# Changes to a minibinder against a Mucoromycotina HIT domain

A phenylalanine sits in a loop just beyond a helix of the target, a HIT domain-containing protein from Mucoromycotina. The surrounding site includes hydrophobic helical residues, a histidine-rich stretch running into a strand, and the N-terminus. All structures and binding effects described here were computed, not measured.

Target sequence: MIDHAEFMHQLPDEYLIDVLPIAKRIASAGEFSQYNVLQNNGKLANQAVPHVHFHVIPKPNQETGLGIRWRAMETTKEDIEVKYKHIMQKL

Starting binder, 91 residues: NKKKRKYKIIIKIHFLMDEELARKADENGDGGEASAAYMRRMAENVLNSLEQSDDEALREAAREAREDYERQLKEGGSPYQQIITLKLKRQ

Here is the predicted structure of the unmutated complex.
């Protein structure tokens, strides 16, 4: 019987040991100069299928492959001061 | 005597090019690499390497992935948008 996990944290570690070595071998053999290795957990993290998938995605130019952007958050002076005080309390 | 669970790990390699730009580059042919031929060469190099692995499960996954890749091409799949899917079965 073959089973699967929806999320990476549900897999025993022994099934993950060689995933990155295999991804490295793929990138080397394909001569990918730039690429992403991606694994998503959860719908908000863009997991489209409820099964652990590792993706190797060459990025040969700006228009090809995966586009990754981080949204800049607007931060007020008050927010910064609250975060500063919080951090200083933990020191 | 219970059977040990086996897990299937999926690794996908995404060869995704902007189709309009790739077709234009192929039409302009300059003695360099045409986009479709380039992607096919990357895919073949990856599959060849995986088929030579010391790991029997990886070799089997690679052979199955090659059959699926060739089927996609025969069925009219875009040469600019190919996915190689490795279904790795681990114990």
């Amino acid at each position: 019987m073959i089973d699967h996990a929806e999320f990476m944290h549900q897999l025993p570690d022994e099934y993950l040991i060689d995933v990155l070595p295999i991804a490295k071998r793929i990138a080397s053999a394909g001569e990918f100069s730039q690429y992403n290795v991606l694994q998503n957990n959860g719908k908000l993290a863009n997991q489209a299928v409820p099964h652990v998938h590792f993706h190797v995605i060459p990025k040969p130019n700006q228009e090809t492959g995966l586009g990754i952007r981080w949204r800049a958050m607007e931060t007020t002076k008050e927010d910064i001061e609250v975060k500063y005080k919080h951090i200083m309390q933990k020191l | 005597n219970k059977k040990k669970r086996k897990y299937k790990i999926i690794i996908k390699i995404h060869f995704l090019m902007d189709e309009e730009l790739a077709r234009k580059a192929d039409e302009n042919g300059d003695g360099g690499e045409a986009s479709a031929a380039y992607m096919r060469r990357m895919a073949e190099n990856v599959l060849n390497s995986l088929e030579q692995s010391d790991d029997e499960a990886l070799r089997e996954a690679a052979r199955e992935a090659r059959e699926d890749y060739e089927r996609q091409l025969k069925e009219g799949g875009s040469p600019y948008q190919q996915i190689i899917t490795l279904k790795l079965k681990r114990q």

The binder's first strand paired with target Phe54 and Val56 through backbone hydrogen bonds, while its second helix lay against target Arg25, Ile26 and Phe32. Each candidate made two changes to the current lead, initially this starting binder.

## 1. Y7F and L58D

Binder Tyr7, in the first strand, rested against target Asp3, Leu11, Pro12 and Tyr15; Leu58, in the third helix, met target Ile22. Predicted affinity decreased, and the candidate was dropped. Phe7 kept the tyrosine's partners, while Asp58 left Ile22 for a salt bridge with target Arg25. An exposed ion pair may have been poor compensation for hydrophobic packing, though the missing hydroxyl could also have mattered.

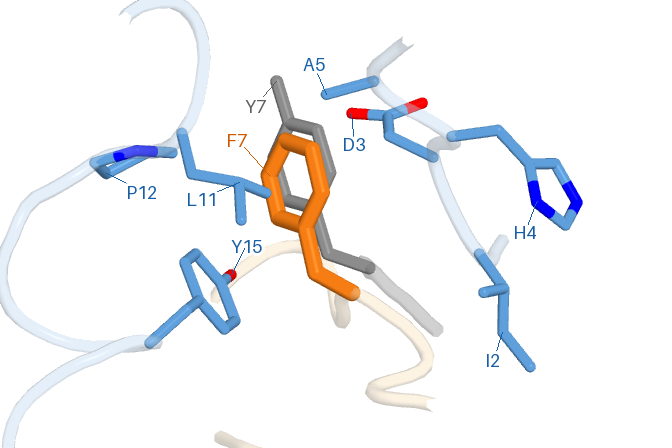
Y7F near target Asp3, Leu11, Pro12 and Tyr15, with the old side chain gray, the new one orange and target residues blue. Here and below, any dashes link polar atoms that lie close in one sampled model; only those that persist from model to model count as bonds in the text.

## 2. Y7N and L16A

Binder Tyr7 again began against target Asp3, Leu11, Pro12 and Tyr15, and Leu16 made a backbone hydrogen bond to target Gly65. The candidate underperformed in silico and was set aside. Ala16 preserved that bond, but Asn7 reached only Asp3 and Tyr15. A small polar amide probably covered this partly hydrophobic patch less well than a ring, although its effect was not isolated.

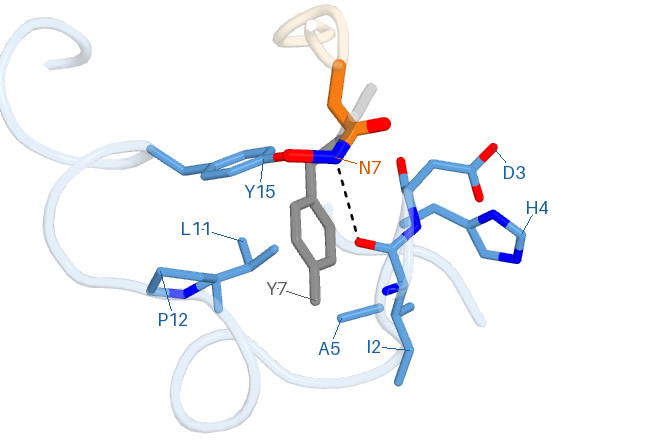
Y7N beside target Asp3, Leu11, Pro12 and Tyr15.

## 3. I13P and D18H

Binder Ile13, in the first strand, lay against target Ile26 and Phe32, while the binder's loop residue Asp18 grazed target Glu63 and Thr64. Predicted affinity was about the same, and the lead stayed. However, the binder adopted a different pose, with neither new residue in steady contact. Proline can disrupt strand pairing, so this result said little about its fit in the original arrangement.

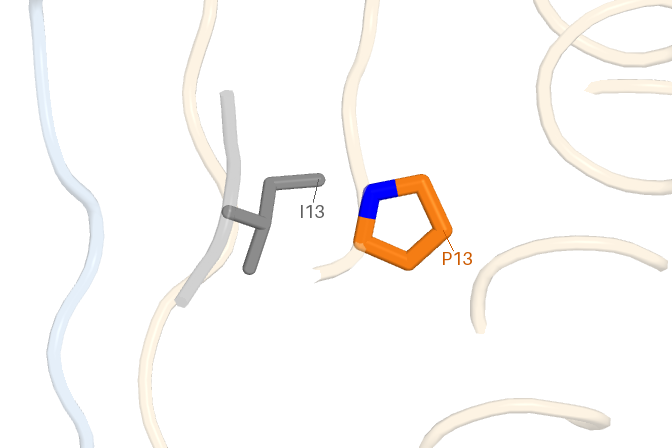
I13P, with the old binder laid onto the new pose and no target residue close enough to draw.

## 4. I13V and S49T

Binder Ile13 contacted target Ile26 and Phe32, and Ser49, in the second helix, hydrogen-bonded to target Arg25. The candidate matched the current lead in silico and was not adopted. Val13, also branched and hydrophobic, kept both partners. Thr49 moved to target Ala29, while binder Ser53 picked up a hydrogen bond to Arg25, perhaps offsetting the loss.

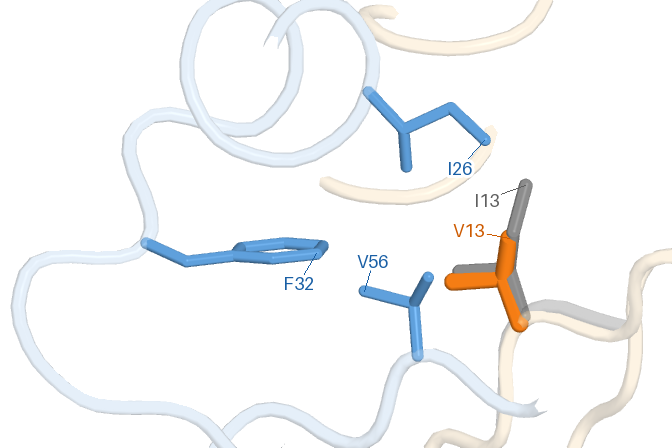
I13V with target Ile26, Phe32 and Val56.

## 5. M42E and L86W

Binder Met42, in the second helix, leaned on target Phe32; Leu86, in the second strand, only brushed target Ile26. Predicted affinity decreased sharply, and both changes were discarded. Glu42 lost Phe32 and hardly reached target Gly30. Trp86 settled against Ile26, which binder Val46 no longer touched. A charge beside the aromatic ring, crowding by tryptophan, or both could explain the drop.

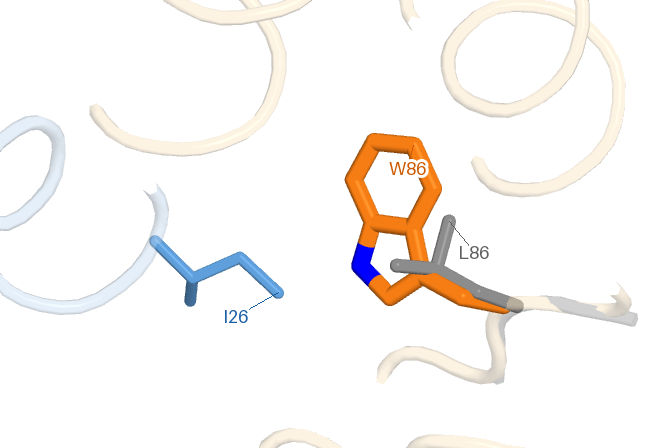
L86W next to target Ile26.

## 6. K6M and N45W

Binder Lys6, in the N-terminal loop, shared a backbone hydrogen bond with target Asp3, and Asn45, in the second helix, skimmed target Ala29. Together the changes were expected to leave affinity about level, and neither was kept. Met6 lost its bond. Trp45 hydrogen-bonded to the Ala29 backbone and covered target Gly30 and Glu31, but binder Val46 and Leu50 left target Ile26. Gains and losses may have cancelled.

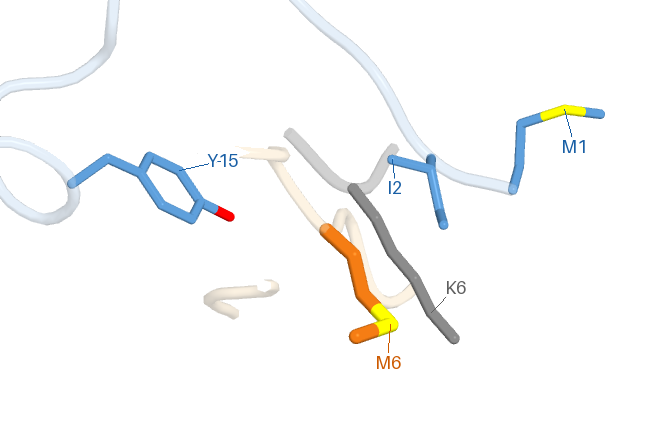
K6M near target Met1, Ile2 and Tyr15.

## 7. L88V and Q91Y

Binder Leu88, in the second strand, and the terminal Gln91 made only glancing contact with target Ile22 and Tyr15, respectively. Predicted affinity hardly moved, so the lead remained. Neither replacement found a steady partner, suggesting that these positions were peripheral. Binder Tyr7 also lost target Asp3 and Leu11 without an evident net cost.

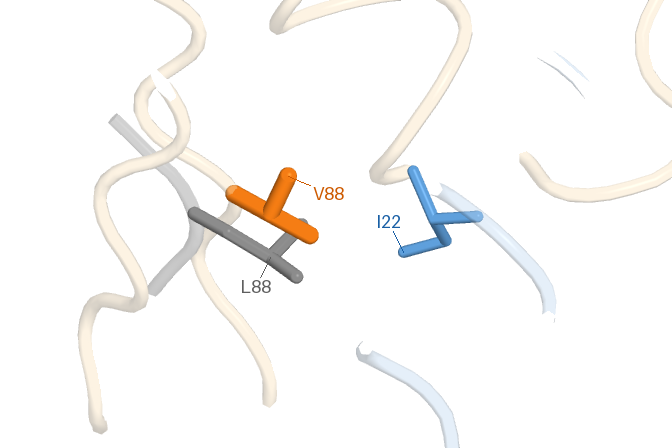
L88V near target Ile22.

## 8. I10M and L16Y

In the first strand, binder Ile10 touched target His51 and His53 and paired with the Phe54 backbone; Leu16 paired with target Gly65. The candidate performed like the current lead in silico and was not retained. Met10 kept His53 and the backbone bond but lost His51, while Tyr16 lost its bond and merely grazed the target. Those particular contacts appeared dispensable here.

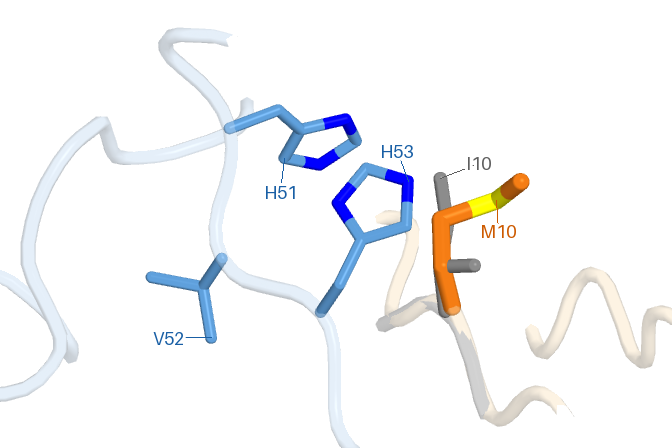
I10M alongside target His51, Val52 and His53.

## 9. K8L and E33P

Binder Lys8, in the first strand, made a backbone hydrogen bond to target Asp3, and the loop residue Glu33 had no steady partner. Predicted affinity increased, making this candidate the current lead. Leu8 retained the bond, lay against target His4 and His51, and added a backbone hydrogen bond to His51. Pro33 met target Pro60. Leucine may have suited the histidine rings better, and proline may have stiffened its loop while adding nonpolar contact; their contributions could not be separated.

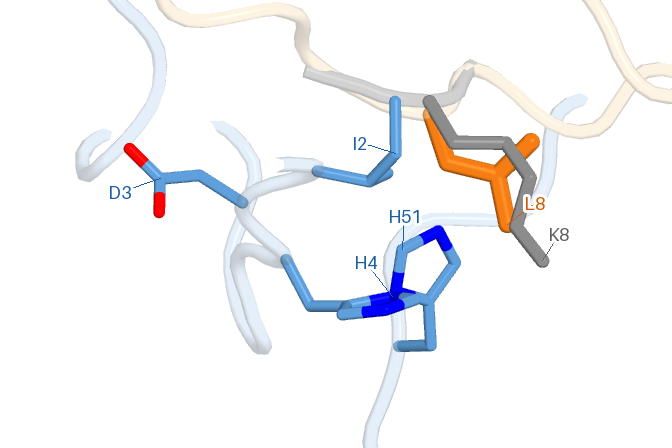
K8L among target Ile2, Asp3, His4 and His51.

## 10. L8N and I10W

Binder Leu8 contacted target Asp3, His4 and His51, while Ile10 met target His51, His53 and Phe54. Predicted affinity was essentially unchanged, and the lead stood. Asn8 kept the His51 hydrogen bond and touched target Ile2 in place of Asp3 and His4. Trp10 retained all of isoleucine's partners. Position 8 therefore did not seem to require a hydrophobic residue, at least with tryptophan nearby.

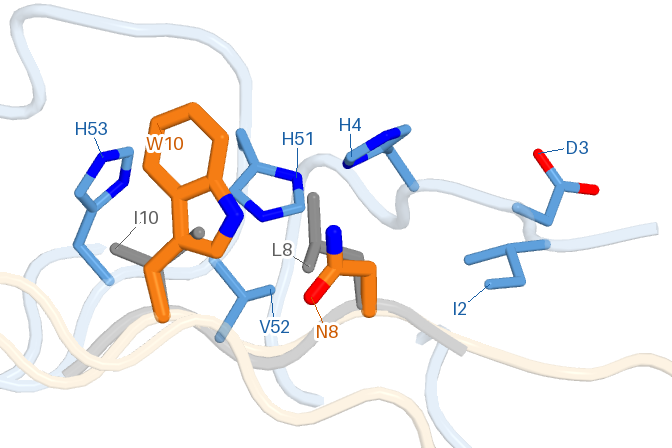
I10W and L8N with target Ile2, Asp3, His4, His51 and His53.

## 11. H14E and L88I

Binder His14, in the first strand, hydrogen-bonded to target His55, lay against His55 and Ile57, and paired with the Val56 backbone. Leu88 brushed target Ile22. This candidate outperformed the current lead in silico and replaced it. Glu14 kept the hydrogen bonds but gave up the packing; Ile88 remained marginal. Elsewhere, binder Leu16, Met39 and Leu50 gained target Ile57, Pro60 and Arg25, respectively. A carboxylate may have been a better partner for His55, although Glu14 was not tested alone.

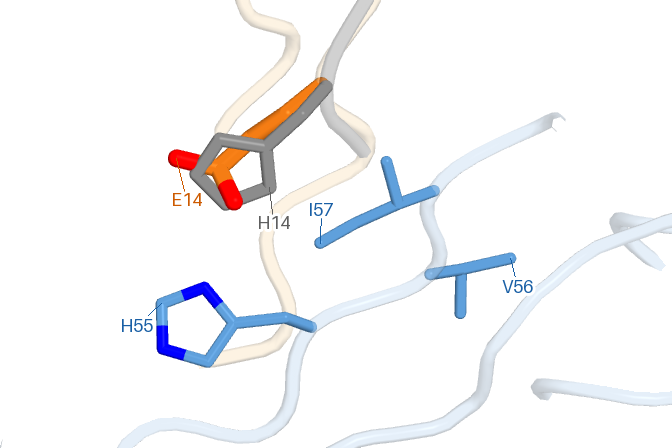
H14E beside target His55, Val56 and Ile57.

## 12. L8K and P33E

These changes restored the starting residues at binder Leu8, now bonded only to the target Asp3 backbone, and Pro33, which touched target Pro60. The reversal was expected to reduce affinity and was rejected. The pose changed, leaving Lys8 and Glu33 without steady contacts. This supported the value of the leucine and proline together, without showing which mattered more.

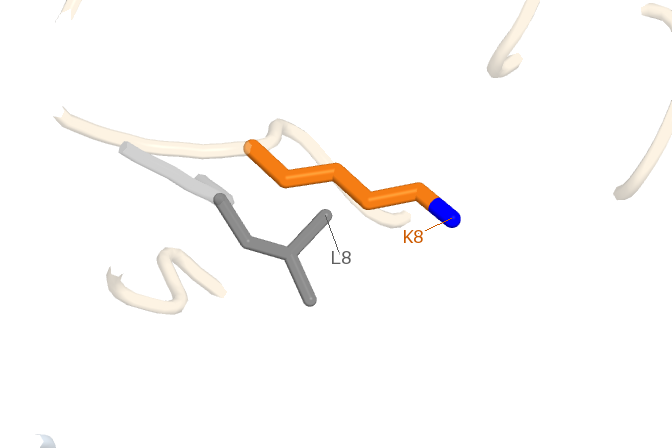
L8K, with the old binder laid onto the new pose and no target residue near enough to show.

## 13. F15R and K89H

Binder Phe15, in the first strand, nestled against target Phe32 and Pro58; Lys89, in the second strand, touched target Ile2. Predicted affinity decreased, so the lead was kept. Arg15 had no steady contact, and His89 shifted to target His53. The likelier cause was replacing an aromatic ring with a charge at a hydrophobic patch, though K89H may have contributed.

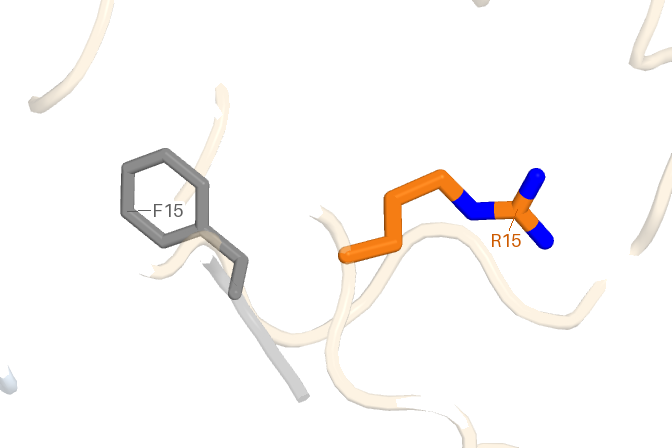
F15R, with the old binder laid onto the new pose and no target residue within drawing range.

## 14. D18E and A34G

In the binder's loops, Asp18 now rested against target Glu63, and Ala34 skimmed target Asn61. No appreciable change in affinity was predicted, and neither change was carried forward. Glu18 only grazed Glu63, while Gly34 lay loosely near target Pro60, Asn61 and Thr64. Such light contacts at the rim probably contributed little.

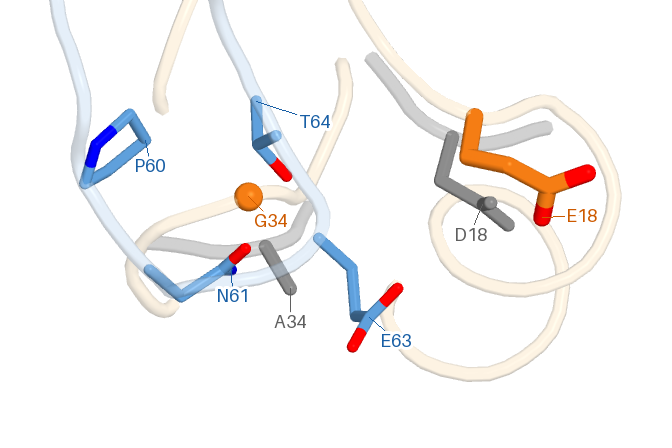
A34G and D18E near target Pro60, Asn61, Glu63 and Thr64.

## 15. I13N and L50Q

Binder Ile13 contacted target Ile26 and Phe32, and Leu50, in the second helix, contacted target Arg25 and Ile26. The candidate underperformed by a wide margin in silico and was dropped. No reliable pose emerged, so new contacts could not be assigned. Two polar amides may have undermined the packing around Ile26 or the binder's own core. Since Pro13 had been tolerated in another pose, lost contacts at position 13 alone were not a sufficient explanation.

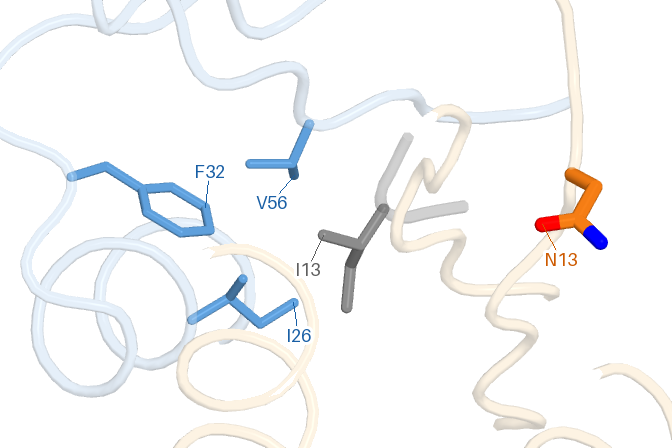
I13N, with the variant laid onto the earlier design's pose, near target Ile26, Phe32 and Val56.

## 16. D18P and A34I

Binder Asp18 lay against target Glu63, and Ala34 was just within reach of target Asn61. The candidate was level with the current lead in silico and was passed over. Pro18 scarcely met Glu63. Ile34 gained target Pro60, but binder Met39 lost it and Leu50 lost target Arg25, suggesting an exchange of contacts with no net benefit.

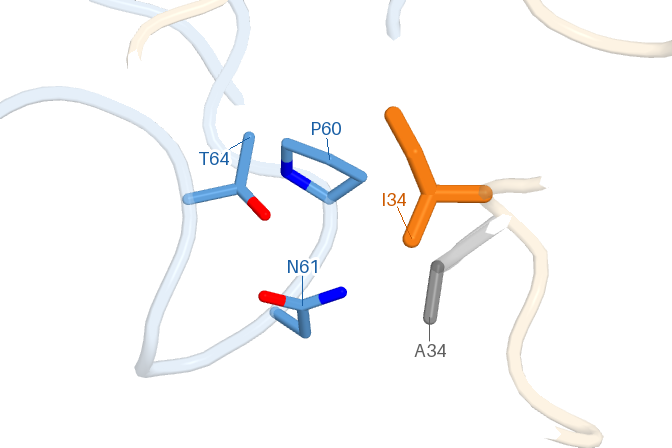
A34I beside target Pro60, Asn61 and Thr64.

## 17. E14K and S49I

Binder Glu14 hydrogen-bonded to target His55 and the Val56 backbone, and Ser49 to target Arg25. Predicted affinity decreased, and the lead was retained. Lys14 kept the backbone pairing and touched His55 without bonding to it. Ile49 lay against Arg25 and target Ala29, while binder Ser53 took up a hydrogen bond to Arg25 and Leu50 lost target Ile26. Because a similar handover to Ser53 had been tolerated with S49T, losing the His55 bond was the more plausible cause.

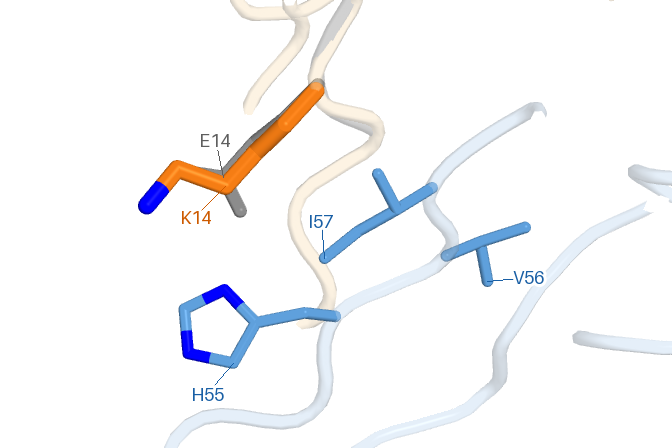
E14K with target His55, Val56 and Ile57.

## The resulting design

Candidate 11 was the best overall, carrying K8L, H14E, E33P and L88I. It far outperformed the starting binder in silico, and its interface was predicted with confidence.

Final sequence: NKKKRKYLIIIKIEFLMDEELARKADENGDGGPASAAYMRRMAENVLNSLEQSDDEALREAAREAREDYERQLKEGGSPYQQIITLKIKRQ

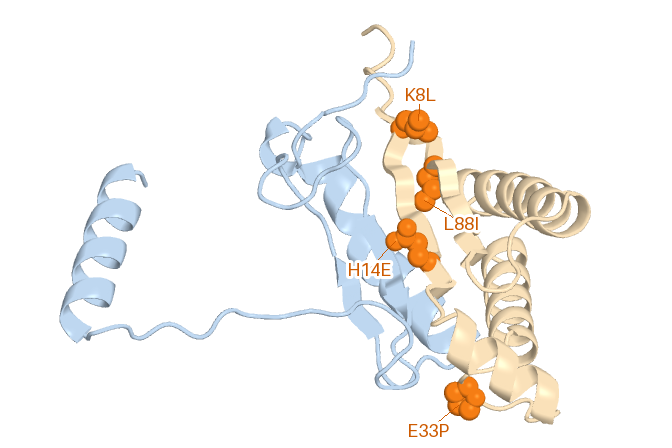
The final complex, with the target pale blue, the binder pale orange and side chains that differ from the start as orange spheres.

## What this target wants

The predictions favored a binder strand paired with target Asp3, Phe54, Val56 and Gly65, backed by hydrophobic cover over target Ile22, Ile26, Phe32 and Pro58. On the binder, that meant isoleucine or valine at 13, phenylalanine at 15, and nonpolar side chains at 42, 46, 50 and 58. Tyr7 was worth keeping against target Leu11, Pro12 and Tyr15.

Binder position 14 favored a hydrogen-bond partner for target His55, with glutamate in the best design. Leu8 and Pro33 were favored as a pair, though asparagine at 8 was tolerated alongside Trp10. Position 10 accepted varied hydrophobic side chains, while 18, 34 and 91 offered little leverage.

The predictions argued against charged or polar replacements over the hydrophobic patch, lysine at binder position 14, and possibly tryptophan at 86. Because every candidate paired two changes, these single-position preferences remained inferences.